Biochemist: The minibinder covers a surface of helices, loops and an exposed strand on a nucleotidyltransferase from Pseudomonadota.

The target sequence is: MRPSVAINLKRAAVRELANRFHTANPRIFGSVLHGTDQDGSDLDVLVDALPGTTLFDLGGLQAELEDLLGVRVDVLTPGDLPPKIRDRVLAEAQPV

The starting binder is: MEKIVRELEKLGFEVRNYSSEPGRSTALLRKPGEKITIRLKFEGGTREVYYAVFKVANYMEINAAPITEDEILERVLEALEKVKREAKAAQ

A model of the two together, with the target as the first chain:
Amino acid sequence: MRPSVAINLKRAAVRELANRFHTANPRIFGSVLHGTDQDGSDLDVLVDALPGTTLFDLGGLQAELEDLLGVRVDVLTPGDLPPKIRDRVLAEAQPV
Amino acid sequence: MEKIVRELEKLGFEVRNYSSEPGRSTALLRKPGEKITIRLKFEGGTREVYYAVFKVANYMEINAAPITEDEILERVLEALEKVKREAKAAQ
């Protein structure tokens, strides 16, 4: 299944998981955003870490999103983005 | 952080994301064909490291105190071995 199809079916559940794992403002970017995703593509999810968010929260969110959506998911924060592309990705990312 | 990432690539990990700037570095690595993810974070002048090591269906995170870059690599390699042992024992 294409990641774009999978997330579109589960948007509310994705938002609920982000909240459960102490993150906010789940957004998509990368191939799914640009409509170039294919079967086997990864889903790139950008979230805001809240005060006190740990690597456990981010790793857990990634694992639960992969289980929910049946596709590989990379969960990133703005600070995880390379500086050269950070502003562009933040500007173009679309809310889940 | 760059040395750690290179050593993990030699072990078959794919770099999904790498960000490096003064006083802060992060990396996300995944091993193709296995559900193993490593998250590394360096922050501040003390070089604190946090990492998560995943196995199929579960994950394990091992936090490290501020240590040298070579010690971080040793710790990551030990964690990977531990995850493999625990995954094998759970079969």

How do they meet?

Structural biologist: The binder lays its sheet across the target's strand from V73 to L76, reaching F56 on one side and the stretch from G79 to R86 on the other. All structures and binding effects here are computed, not measured. Each variant mutates the reference, meaning the best binder so far, and is compared with it.

Biochemist: Does affinity rise or fall with R to S at position 16, N to Y at 17 and R to I at 24?

Structural biologist: Predicted affinity falls sharply. In the reference, R16 forms salt bridges with target D42 and D74, while N17 and R24 hydrogen-bond to the target backbone at D80 and G79, respectively. The variant has no reliable placement, so its contacts are unknown.

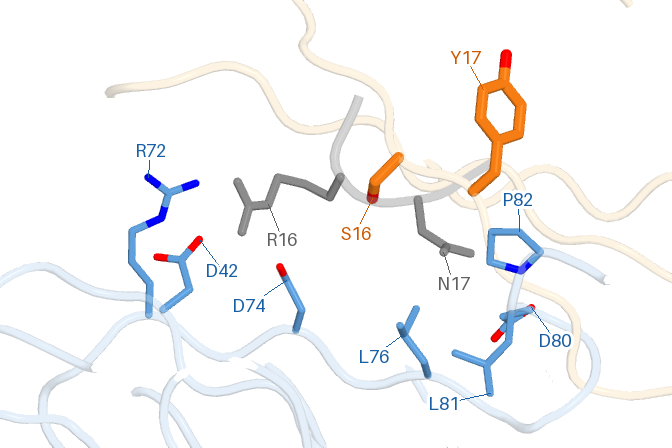
Y17 and S16 overlaid on the reference pose near target D42, D74 and L76, with old side chains gray, new ones orange and target residues blue. These views use one predicted model apiece and draw its polar contacts as dashes; the description keeps to bonds found in a majority of the models.

Biochemist: How do you rate R to L at position 24, with R to E at both 30 and 39?

Structural biologist: It hurts predicted binding badly. Binder R30 normally pairs with target E66 and D74, and R39 hydrogen-bonds to target Q62 and the V75 backbone. No dependable pose emerges, but this acidic region plausibly repels glutamates.

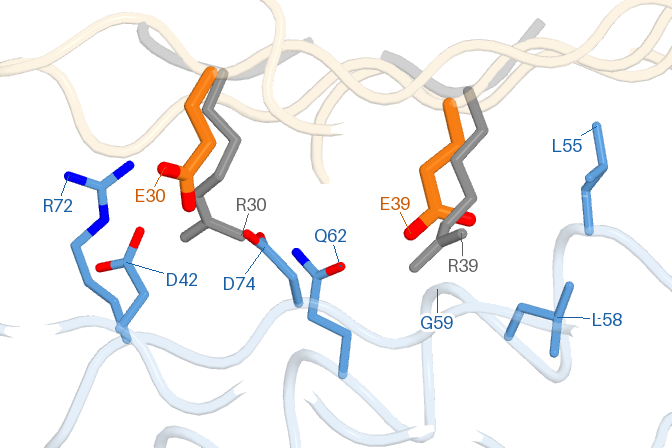
E30 and E39 overlaid on the reference pose near target Q62, R72 and D74.

Biochemist: Is affinity lost with R to S at position 16 and P to E at 32?

Structural biologist: Yes, a loss is predicted, with an uncertain pose. Serine cannot keep R16's salt bridges, while binder P32 has no steady target contact but may shape its loop. Either mutation could be responsible.

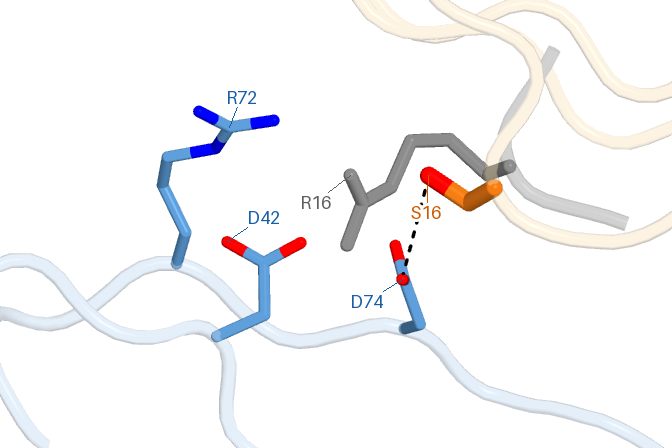
R to S at position 16, beside target D42, R72 and D74.

Biochemist: Explain whether affinity is gained or lost with N to K at position 17, E to Y at 21 and R to L at 24.

Structural biologist: Much of the predicted affinity is lost. Tyrosine cannot reproduce E21's salt bridge with target R86, and leucine lacks the groups R24 offers target G79 for hydrogen bonding. Without a trustworthy pose, these explanations remain inferences.

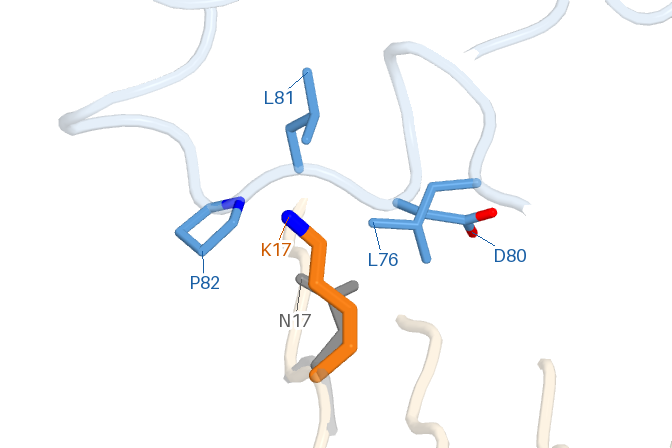
K17 overlaid on the reference pose near target L76 and D80.

Biochemist: Rate L to K at position 28, T to I at 37 and R to Q at 39.

Structural biologist: It hurts, as modelled, and leaves the placement unclear. In the reference, L28 rests against target D74, and both T37 and R39 hydrogen-bond to target Q62. Disturbing that cluster may explain the loss.

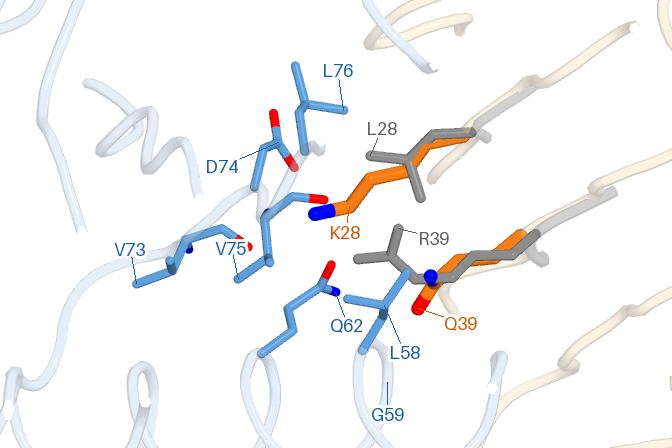
Q39 and K28 overlaid on the reference pose near target Q62, D74 and V75.

Biochemist: Does the variant with N to Y at position 17 and A to K at 52 lose affinity?

Structural biologist: No, predicted affinity rises greatly, and this becomes the reference. Y17 gives up the backbone bond to target D80 but keeps touching L76, reaches target F29 and D74, and hydrogen-bonds to D44. K52 meets target A63, where alanine had no steady contact. Elsewhere, binder E14 pairs with target R72 and binder E48 bonds to the target's L55 backbone, though T37 lets go of target Q62. Broader coverage may explain the gain, but neither mutation is isolated.

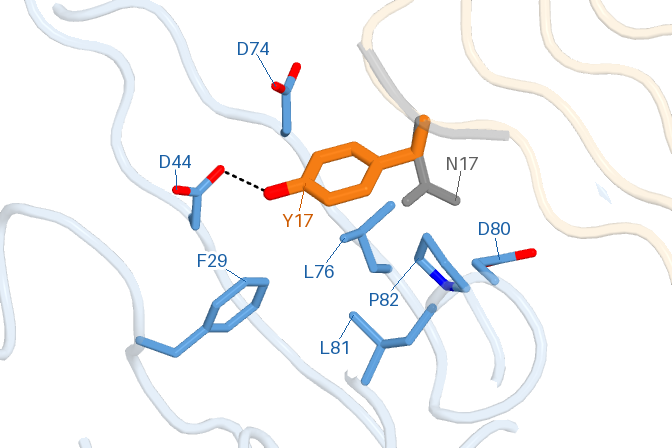
N to Y at position 17, among target F29, D44, D74 and L76.

Biochemist: Is affinity gained or lost with R to S at position 16, G to A at 33 and R to K at 39?

Structural biologist: A gain is predicted, and all three carry forward. K39 keeps the bonds to target Q62 and V75, trading a salt bridge with D80 for packing against L55. Binder A33 makes no steady contact, S16 only grazes target D74, and Y17 loses target F29, D44 and D74. The contacts do not readily explain the gain, but R16's salt bridges appear dispensable here.

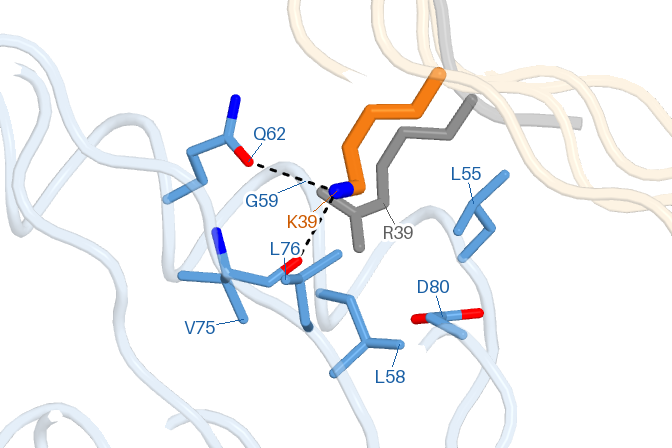
R to K at position 39, near target L55, Q62, V75 and D80.

Biochemist: A to V at position 64 with I to M at 67: helpful, harmful or neutral?

Structural biologist: Very harmful in the prediction, with no settled pose. Neither loop residue steadily touches the target in the reference, so contacts offer no explanation. The binder's own fold may suffer.

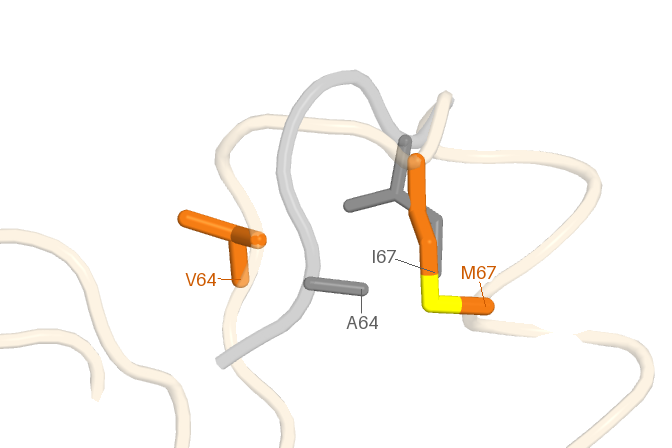
V64 and M67 overlaid on the reference pose, with no target residue close enough to draw.

Biochemist: Do E to R at position 14, E to D at 48 and A to E at 57 cost affinity?

Structural biologist: Yes, the computed loss is large. Arginine at 14 would face target R72 with a like charge, the shorter D48 may miss the target's L55 backbone, and E57 puts a charge near target F56. All three explanations are tentative, since the pose is unresolved.

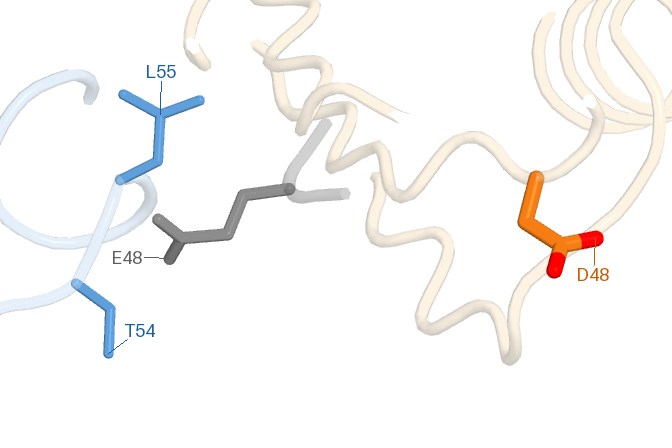
D48 overlaid on the reference pose beside target T54 and L55.

Biochemist: Which way does affinity move with E to P at position 21, R to I at 24 and L to I at 28?

Structural biologist: Steeply down, by prediction, and no reliable complex forms. The side chains that bond to target R86 and G79 are gone, and proline may also distort the binder's strand.

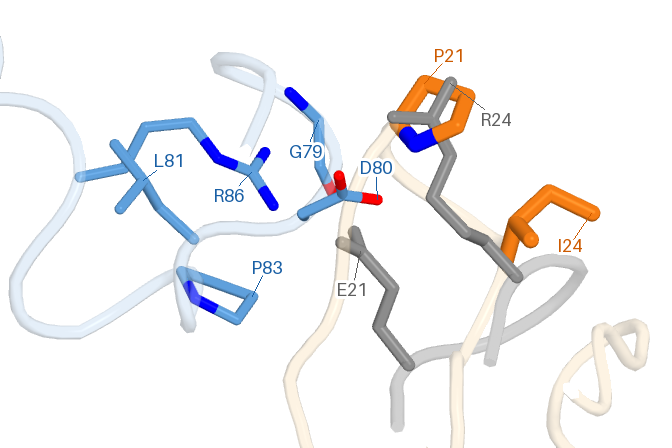
P21 and I24 overlaid on the reference pose near target G79, P83 and R86.

Biochemist: Rate R to G at position 24 with F to L at 42.

Structural biologist: It hurts modelled binding greatly, leaving the pose in doubt. Glycine has no side chain to reach target G79. Binder F42 makes no steady target contact, but may support the fold.

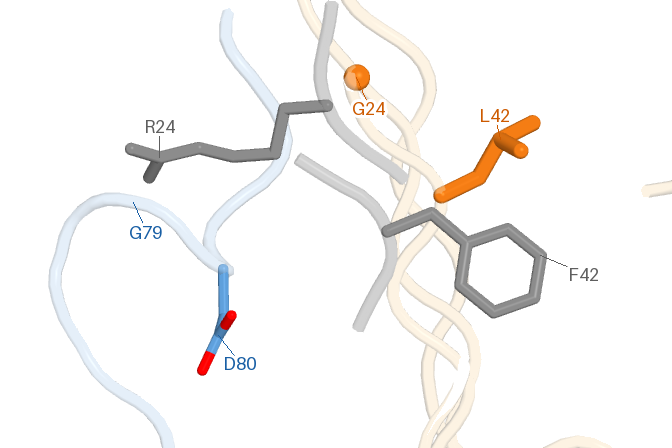
G24 and L42 overlaid on the reference pose, with target G79 and D80.

Biochemist: Does affinity drop with P to D at position 32 and V to L at 49?

Structural biologist: Yes, a large drop is predicted, without a clear pose. In the reference, P32 only brushes target R72, and V49 target L55. Such light contacts explain little, so altered loop shape or sheet packing is possible.

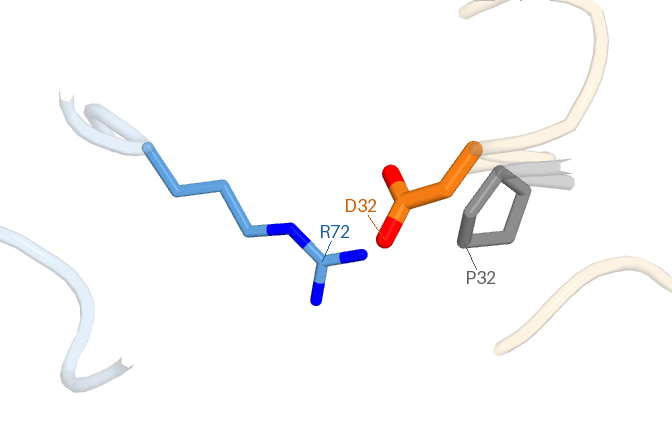
D32 overlaid on the reference pose beside target R72.

Biochemist: Is there a gain or a loss from R to I at position 24, L to M at 40 and F to L at 42?

Structural biologist: A heavy predicted loss, with uncertain placement. Binder L40 hardly reaches target L55, whereas R24 bonds to target G79. Every replacement of R24 so far accompanies a large loss, suggesting that it matters, although it never changes alone.

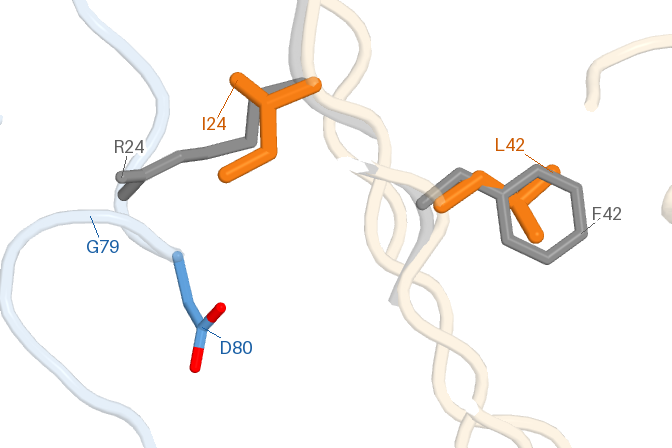
I24 and L42 overlaid on the reference pose, with target G79 and D80.

Biochemist: Does T to S at position 26 with E to T at 71 help, hurt or neither?

Structural biologist: It hurts predicted affinity severely. T26 sits against target D80, and serine, a methyl group smaller, loses that contact. Binder position 71 has no steady target contact either way, though an effect on its helix cannot be excluded.

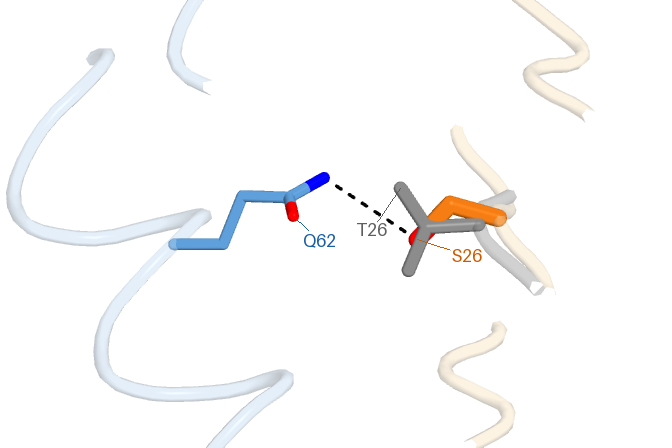
T to S at position 26, with the old binder overlaid on the new pose and target Q62 drawn.

Biochemist: Is affinity lost with L to A at position 28 and Y to W at 59?

Structural biologist: No, predicted affinity is roughly preserved, and the reference stays. A28 loses leucine's contacts with target Q62 and D74, while binder S16 gains a hydrogen bond to D74. W59 covers target T54, L55 and F56, as tyrosine does. Both mutations may be tolerated, or their effects may cancel.

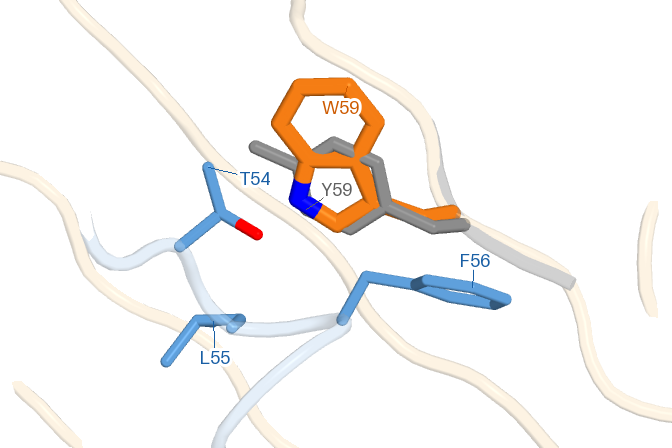
Y to W at position 59, against target T54, L55 and F56.

Biochemist: Does affinity rise or fall with L to I at position 28 and N to E at 58?

Structural biologist: It is predicted to fall. I28 keeps target D74 but loses Q62, and position 58 still only skims target F56. Binder Y17 and K41 gain interactions with target D80, yet R24 now lies near the like-charged target R86, which may offset them.

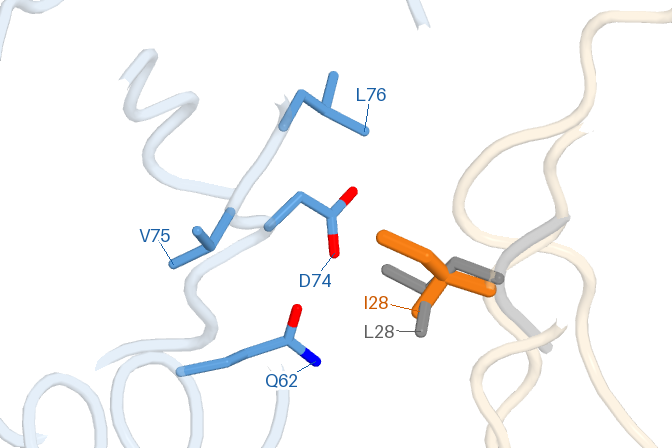
L to I at position 28, near target Q62, D74 and L76.

Biochemist: Which design is best overall?

Structural biologist: The one carrying S16, Y17, A33, K39 and K52, which has a confidently modelled interface and is predicted to bind far better than the start.

Its sequence is: MEKIVRELEKLGFEVSYYSSEPGRSTALLRKPAEKITIKLKFEGGTREVYYKVFKVANYMEINAAPITEDEILERVLEALEKVKREAKAAQ

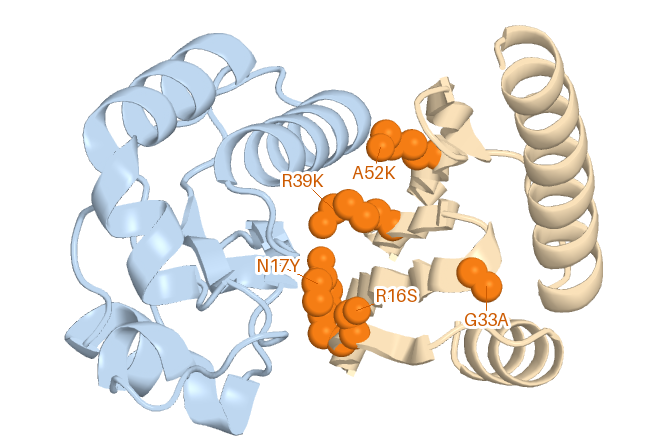
The final complex, with the target pale blue, the binder pale orange and side chains that differ from the start as orange spheres.

Biochemist: What does this target want from a binder?

Structural biologist: The predictions favor a sheet with well-placed charges. Basic R30 meets target E66 and D74, and R30 and K39 bond to the exposed backbone at target V73 and V75. Glutamates at 14 and 21 pair with target R72 and R86, while R24 and T26 hold target G79 and D80.

They also favor aromatic side chains over hydrophobic patches: Y17 on target L76, and Y50 and Y59 on target L55 and F56, flanked by binder K41 and E48. Tryptophan also appears to fit at 59, and the long K52 reaches target A63.

They disfavor reversing the charges at binder positions 14, 30 and 39, replacing R24, trimming T26, or putting an acid at 32. Even changes away from the interface, as at 64 and 67, can be costly. Because the mutations always come in groups, each preference for a single position remains an inference.